Side-chain changes in a minibinder against FliS

A lone tryptophan sits amid the largely helical binding site on the target, the bacterial flagellar secretion chaperone FliS. Nothing here was measured; all structures and outcomes are computed predictions.

Target: MAFNQNIAQEYNRNKILTASPAELTLMLYEGAIKFCNIAIVAIEKKDYEKANINIKKAENIITEFKVTLNHKYAVAEDFEKIYDYIYSLLVEANMNKDTEVLNRALDEIRGMRDTWKEVMKRAKSTNQ

Starting binder: MPPSARRPRRRLQRILQRIEELEERAERSGGEEAKRLMEEVRQALEEILGAVSSSDRMVRFFLRIFGLDQ

The two are predicted to dock like this:
Amino acid sequence: MAFNQNIAQEYNRNKILTASPAELTLMLYEGAIKFCNIAIVAIEKKDYEKANINIKKAENIITEFKVTLNHKYAVAEDFEKIYDYIYSLLVEANMNKDTEVLNRALDEIRGMRDTWKEVMKRAKSTNQ
Amino acid sequence: MPPSARRPRRRLQRILQRIEELEERAERSGGEEAKRLMEEVRQALEEILGAVSSSDRMVRFFLRIFGLDQ
């Protein structure tokens, strides 16, 4: 099933408008993962235009995460360092069309997605 | 991966490990100590959640990047 069209249908406008900040963050992690996977396949097929488009979409998501951090909280600095690292990997991967570097970026994004899911799960448990 | 390379997630993992340790201590504790430990856990999780800003900006960004804006 084609992920691009199904993502647009599954991300119903009303659902997005009512999503919590944590839910939006999770959805954006999933989007970045998808864009990286599309770019990996594109590089393997030597479709460098498609790879560039999709890597830049992932970069834009990472940039948005960074610029929206609330530095009132000390942990925001930890997130910022992680996002800077991921961004640097995405830029290098795109510059060199290097799937090995892109897979490293993807692994870091997946790690953050999984970490975020755990935070959400624990937060719900502790509020009961 | 080079030995000198540091994973940026290591600091965040230590924070989560401490939260897990506090939860385990609370399970072994009773009464006011357990309540105090779980309040500390809840506060730590709220700090992580709070660091992720919620705004109309992020909603608008989401709609734009997925082509859902009109």
């Amino acid at each position: 099933m084609a992920f691009n069209q199904n993502i647009a249908q599954e991300y119903n406008r009303n659902k997005i408008l009512t999503a919590s900040p944590a839910e939006l963050t999770l959805m954006l992690y999933e989007g970045a993962i998808k864009f990286c996977n599309i770019a990996i396949v594109a590089i393997e097929k030597k479709d460098y235009e498609k790879a560039n488009i999709n890597i830049k979409k992932a970069e834009n998501i990472i940039t948005e995460f960074k610029v929206t951090l609330n530095h009132k909280y000390a942990v925001a600095e930890d997130f910022e360092k992680i996002y800077d690292y991921i961004y640097s990997l995405l830029v290098e991967a795109n510059m060199n069309k290097d799937t090995e570097v892109l897979n490293r970026a993807l692994d870091e994004i997946r790690g953050m997605r999984d970490t975020w899911k755990e935070v959400m799960k624990r937060a719900k448990s502790t509020n009961q | 991966m080079p030995p000198s390379a540091r994973r940026p997630r290591r600091r965040l993992q230590r924070i989560l490990q401490r939260i897990e340790e506090l939860e385990e201590r609370a399970e072994r504790s009773g009464g006011e100590e357990a309540k105090r430990l779980m309040e500390e856990v809840r506060q730590a999780l709220e700090e992580i959640l709070g660091a992720v800003s919620s705004s109309d900006r992020m909603v608008r960004f989401f709609l734009r990047i997925f082509g859902l804006d009109q």

The binder's first helix lies along target Asp78, Ile82 and Thr115, its second covers target Trp116 and Val119, and its third meets target Ile16, Leu28 and Glu64. Each design alters the parent, the best binder so far, which is retained unless stated otherwise.

Design 1. Methionine in place of Phe61, in helix 3, is predicted to be deleterious. The ring lies against target Leu28, Asn60, Ile61 and Glu64, whereas methionine keeps only Leu28 and Glu64. The flexible chain may fit this surface less well.

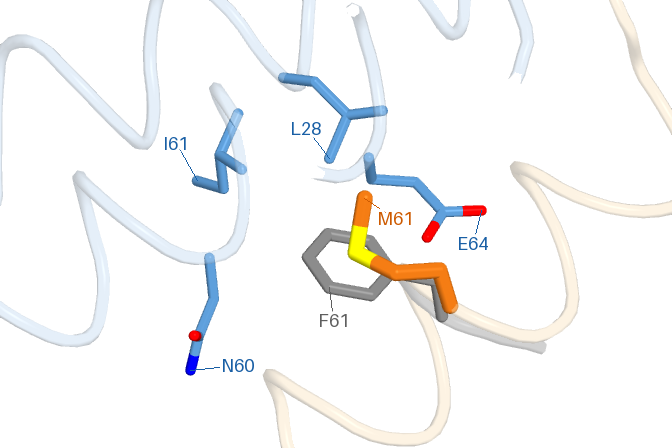
Methionine in place of Phe61 near target Leu28, Asn60, Ile61 and Glu64, with the old side chain gray, the new one orange and target residues blue. In every panel, a dashed line is a polar contact in that particular model; the discussion ignores those that don't recur across predictions.

Design 2. Tyrosine in place of Leu12, in helix 1, is predicted to be neutral. It keeps target Phe79, Ile82 and Thr115, and trades Met112 for Val75 and Asp78. Binder Arg9 loses its salt bridge to target Glu108, so gains and losses may cancel.

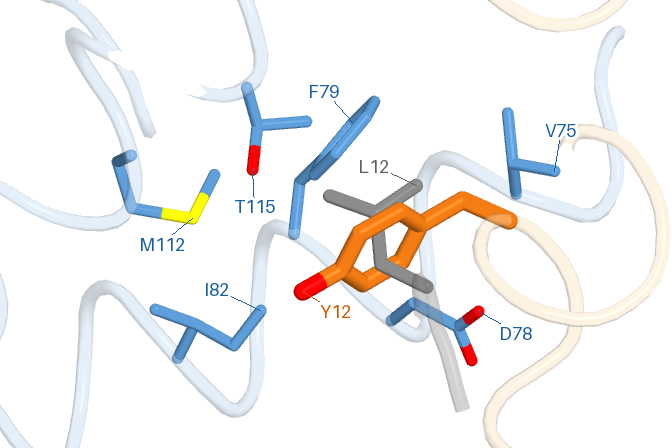
Tyrosine in place of Leu12, with target Asp78, Phe79, Ile82 and Met112.

Design 3. With glutamine in place of Glu47 and lysine in place of Arg57, the modelled interface is about as good as before. Position 47, in helix 2, loosens from target Tyr73, and position 57, in helix 3, gives up its salt bridge to target Glu64. Neither contact appears essential.

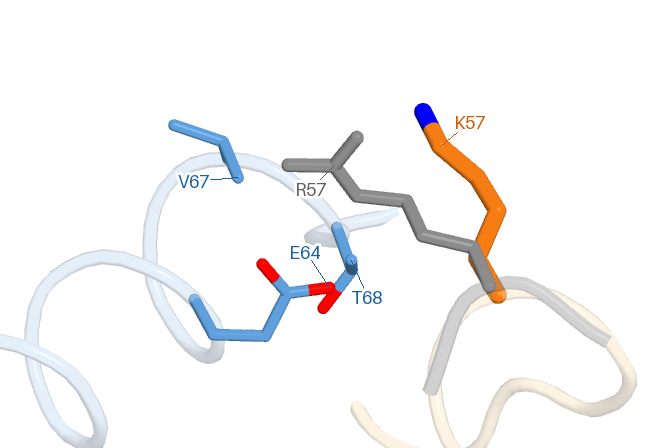
Lysine in place of Arg57, with target Glu64, Val67 and Thr68.

Design 4. Isoleucine in place of Leu68, in the binder's tail, has no clear predicted effect. Contact moves from target Tyr11 and Arg13 to Ala8, while binder Asp69 forms a salt bridge with that arginine. The tail seems able to settle in different ways.

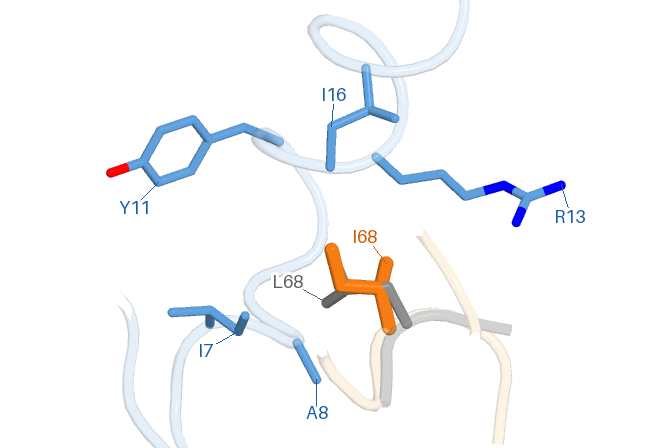
Isoleucine in place of Leu68, with target Ala8, Tyr11 and Arg13.

Design 5. Threonine in place of Met38 and tyrosine in place of Ala51, both in helix 2, are together predicted to destabilize the complex. Position 38 loses a marginal contact with target Thr126. Tyrosine keeps the backbone hydrogen bond to target Asn70 but leaves Tyr73 and Ala76 for Leu69, Phe79 and Trp116, and hydrogen-bonds to Tyr83. The ring may crowd this pocket, though either change could be responsible.

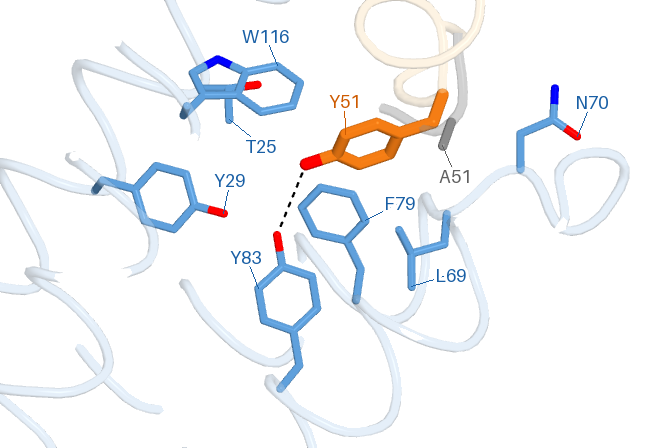
Tyrosine in place of Ala51, with target Leu69, Asn70, Phe79, Tyr83 and Trp116.

Design 6. Methionine in place of Ile15 and leucine in place of Phe61 leave predicted binding about level. Methionine, in helix 1, settles against target Val75, while leucine retains target Asn60 and Glu64 but loses Leu28 and Ile61. Either the methionine compensates or lost packing alone does not explain design 1.

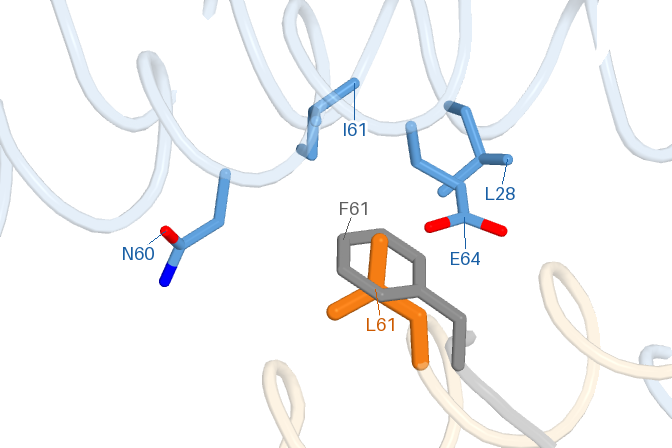
Leucine in place of Phe61, with target Leu28, Asn60, Ile61 and Glu64.

Design 7. Valine in place of Arg7 and leucine in place of Arg42 are jointly predicted to be neutral. Position 7, in helix 1, makes no lasting target contact either way, and leucine, in helix 2, rests on target Thr126 as arginine did. Neither charge seems necessary.

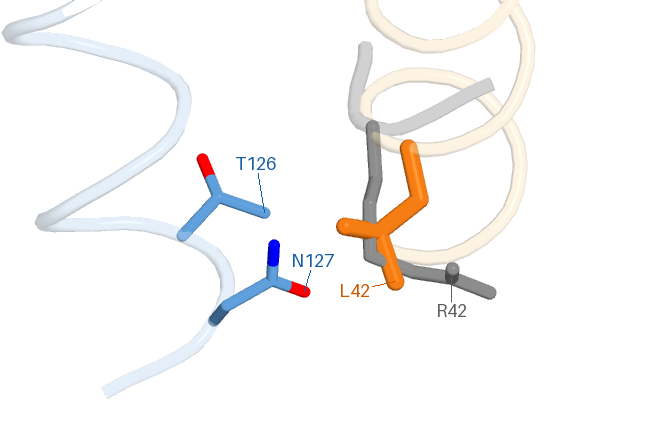
Leucine in place of Arg42, with target Thr126 and Asn127.

Design 8. With glutamine in place of Glu23 and arginine in place of Val59, the design is expected to be a much stronger binder. Glutamine, in helix 1, replaces a salt bridge to target Arg122 with hydrogen bonds to Arg122 and Ser125. In helix 3, valine only grazes target Ile16, Leu17 and Leu24; arginine lies against them and hydrogen-bonds to the backbone of Ile16 and Ala19. Its long stem and polar tip plausibly suit this helix end, where carbonyls are typically exposed. Credit cannot be divided here, and both changes enter the new parent.

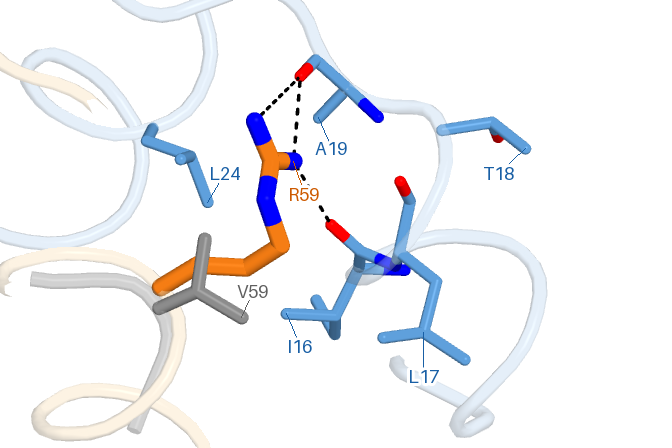
Arginine in place of Val59, with target Ile16, Leu17, Ala19 and Leu24.

Design 9. The modelled interface deteriorates with phenylalanine in place of Leu45 and valine in place of Phe62. In helix 2, the new ring adds target Val119 to Arg122 and Ala123. In helix 3, valine keeps target Ile16 and Leu28, gains Leu24, and loses Tyr11 and Met27. The contacts do not reveal which change is costly.

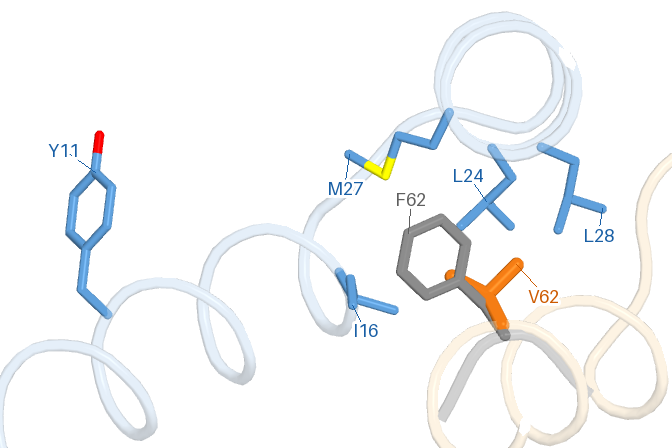
Valine in place of Phe62, with target Tyr11, Ile16, Leu24, Met27 and Leu28.

Design 10. Glutamine in place of Glu47 and lysine in place of Arg57, now on the new parent, are again predicted to be neutral. Packing on target Tyr73 and Val75 fades and the salt bridge to target Glu64 disappears, supporting the view that these contacts are dispensable.

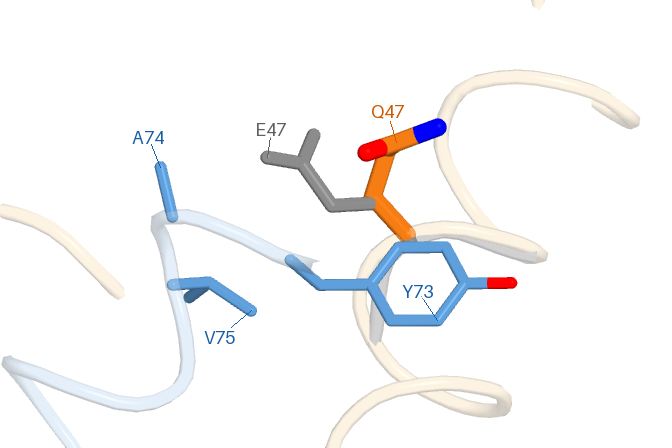
Glutamine in place of Glu47, with target Tyr73, Ala74 and Val75.

Design 11. A design with glutamine in place of Arg9 and asparagine in place of Phe61 is far less likely to bind, by the model. In helix 1, the salt bridge to target Glu108 becomes a hydrogen bond. Asparagine hydrogen-bonds to target Glu64 but abandons Leu28, Asn60 and Ile61. Since design 2 tolerates losing that salt bridge, a small polar residue on a partly hydrophobic patch is the likelier cause, though this is not isolated.

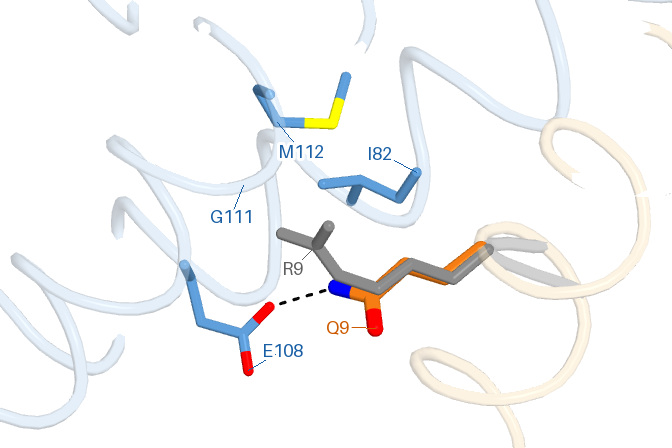
Glutamine in place of Arg9, with target Ile82, Glu108 and Met112.

Design 12. Lysine in place of Leu45 and tyrosine in place of Phe61 are predicted to destabilize the complex severely. Lysine keeps leucine's contacts and hydrogen-bonds to the backbone of target Arg122, but brings positive charge near that arginine. Tyrosine loses target Leu28. Both add polarity to previously nonpolar positions, which may explain the decline.

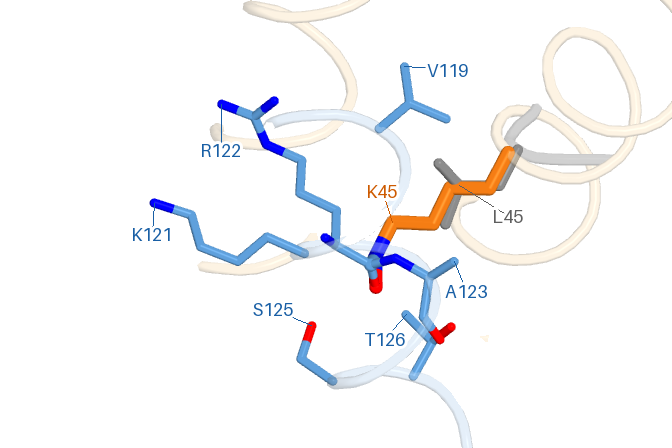
Lysine in place of Leu45, with target Val119, Arg122 and Ala123.

Design 13. Serine in place of Arg11, in helix 1, is predicted to be strongly deleterious. Arginine lies against target Asp78 and forms a salt bridge with it; serine offers only a hydrogen bond. Reach and charge apparently outweigh any repulsion from nearby target Lys81.

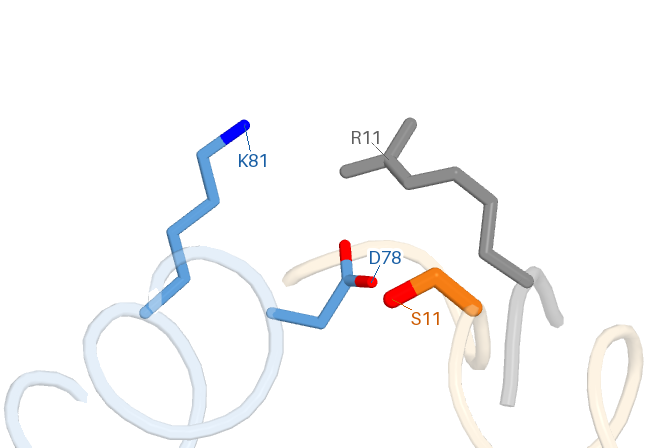
Serine in place of Arg11, with target Asp78 and Lys81.

Design 14. Predicted binding is essentially unchanged by glutamate in place of Gln70. This terminal residue merely brushes target Arg13, and glutamate finds no steady partner, so its charge probably goes unused.

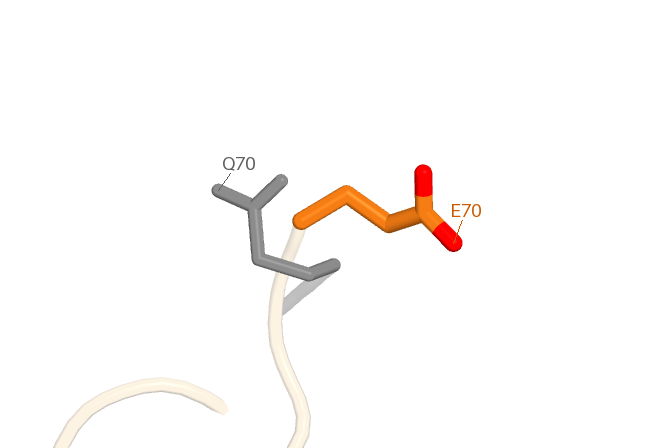
Glutamate in place of Gln70, with no target residue close enough to draw.

Design 15. Isoleucine in place of Arg59 is expected to give a weaker binder. The hydrogen bonds to the backbone of target Ile16 and Ala19 vanish, and only glancing contact with Leu17 and Leu24 remains. This single change suggests that arginine contributes to the gain in design 8 and that a short hydrophobic chain cannot substitute.

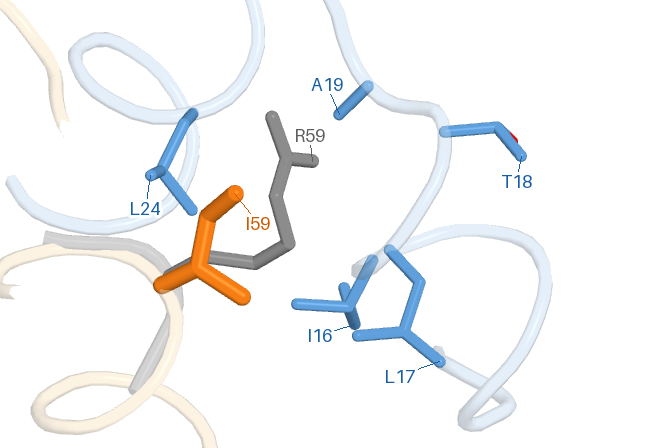
Isoleucine in place of Arg59, with target Ile16, Leu17, Ala19 and Leu24.

Design 16. The modelled interface improves with valine in place of Leu16 and alanine in place of Phe62. Valine, in helix 1, keeps contact with target Glu118. Alanine retains target Ile16 and Leu28 but sheds Tyr11 and Met27. Elsewhere, binder Met1 gains target Tyr85 and Glu108, and binder Leu12 gains Met112. The contacts do not clearly explain the benefit, but the ring at position 62 seems dispensable. Both changes are carried forward.

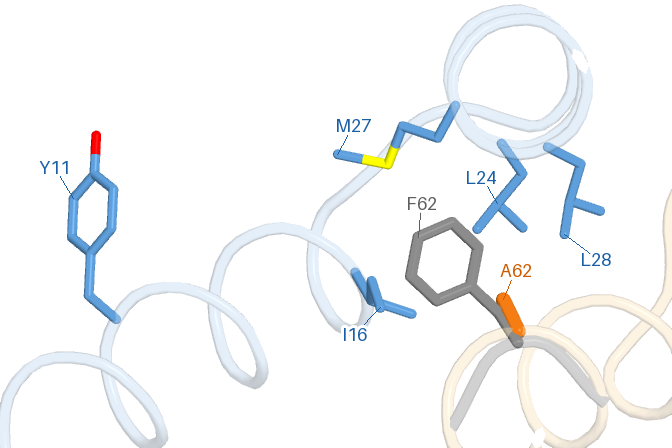
Alanine in place of Phe62, with target Tyr11, Ile16, Met27 and Leu28.

Design 17. Alanine in place of Pro8 is predicted to be beneficial. Both residues sit against target Asp78, Lys81 and Ile82, so local contacts do not account for the gain. Alanine restores a backbone amide hydrogen and may steady helix 1. This design becomes the parent.

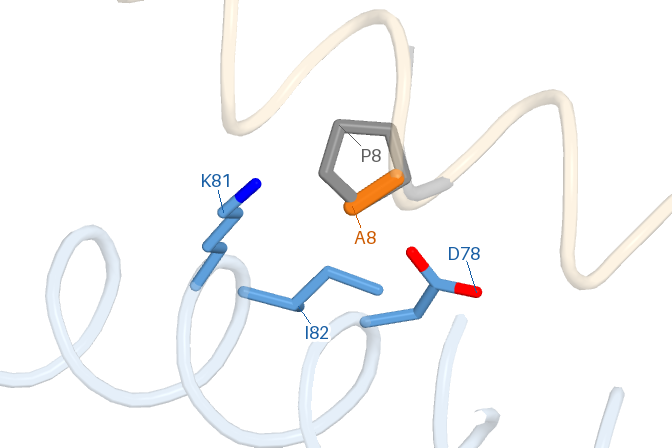
Alanine in place of Pro8, with target Asp78, Lys81 and Ile82.

Design 18. Asparagine in place of Val52, in helix 2, makes little predicted difference. It keeps target Phe79 and Trp116, adds Leu69, and hydrogen-bonds to Tyr29, Tyr83 and, through its backbone, Thr25. These bonds may just repay the cost of burying an amide.

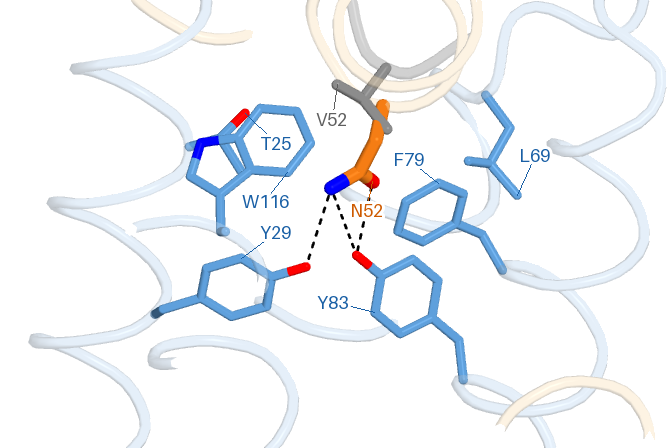
Asparagine in place of Val52, with target Thr25, Tyr29, Phe79, Tyr83 and Trp116.

The best overall is design 17, which carries Ala8, Val16, Gln23, Arg59 and Ala62. Its interface is modelled confidently, and it is expected to be a much stronger binder than the starting design.

Final binder: MPPSARRARRRLQRIVQRIEELQERAERSGGEEAKRLMEEVRQALEEILGAVSSSDRMRRFALRIFGLDQ

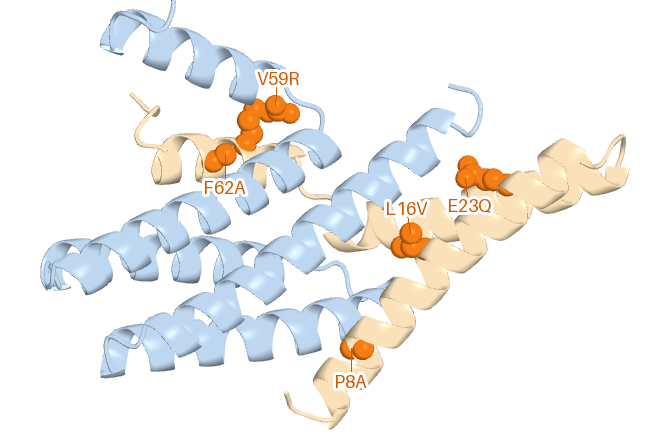
The final complex, with the target pale blue, the binder pale orange and side chains that differ from the start as orange spheres.

Against FliS, the predictions favor a hydrophobic core flanked by long polar side chains. Binder Leu12, Ile48, Leu49 and Val52 cover target Phe79, Trp116 and Val119, while binder Met58, Phe61 and Phe66 gather around target Leu28; of these, positions 48, 49, 58 and 66 are untested. The clearest preferences are arginine at binder position 11 for target Asp78, arginine at 59 for the backbone of target Ile16 and Ala19, phenylalanine at 61, and alanine over proline at 8. Val16, Gln23 and Ala62 are favored only as members of pairs.

The model disfavors serine at binder position 11, isoleucine at 59 and methionine at 61. Paired changes also counsel caution with polar residues at 61, lysine or phenylalanine at 45, valine at 62 and tyrosine at 51. Binder positions 7, 42, 47, 57, 68 and 70 tolerate the changes tried, and added contacts alone do not ensure better predicted binding.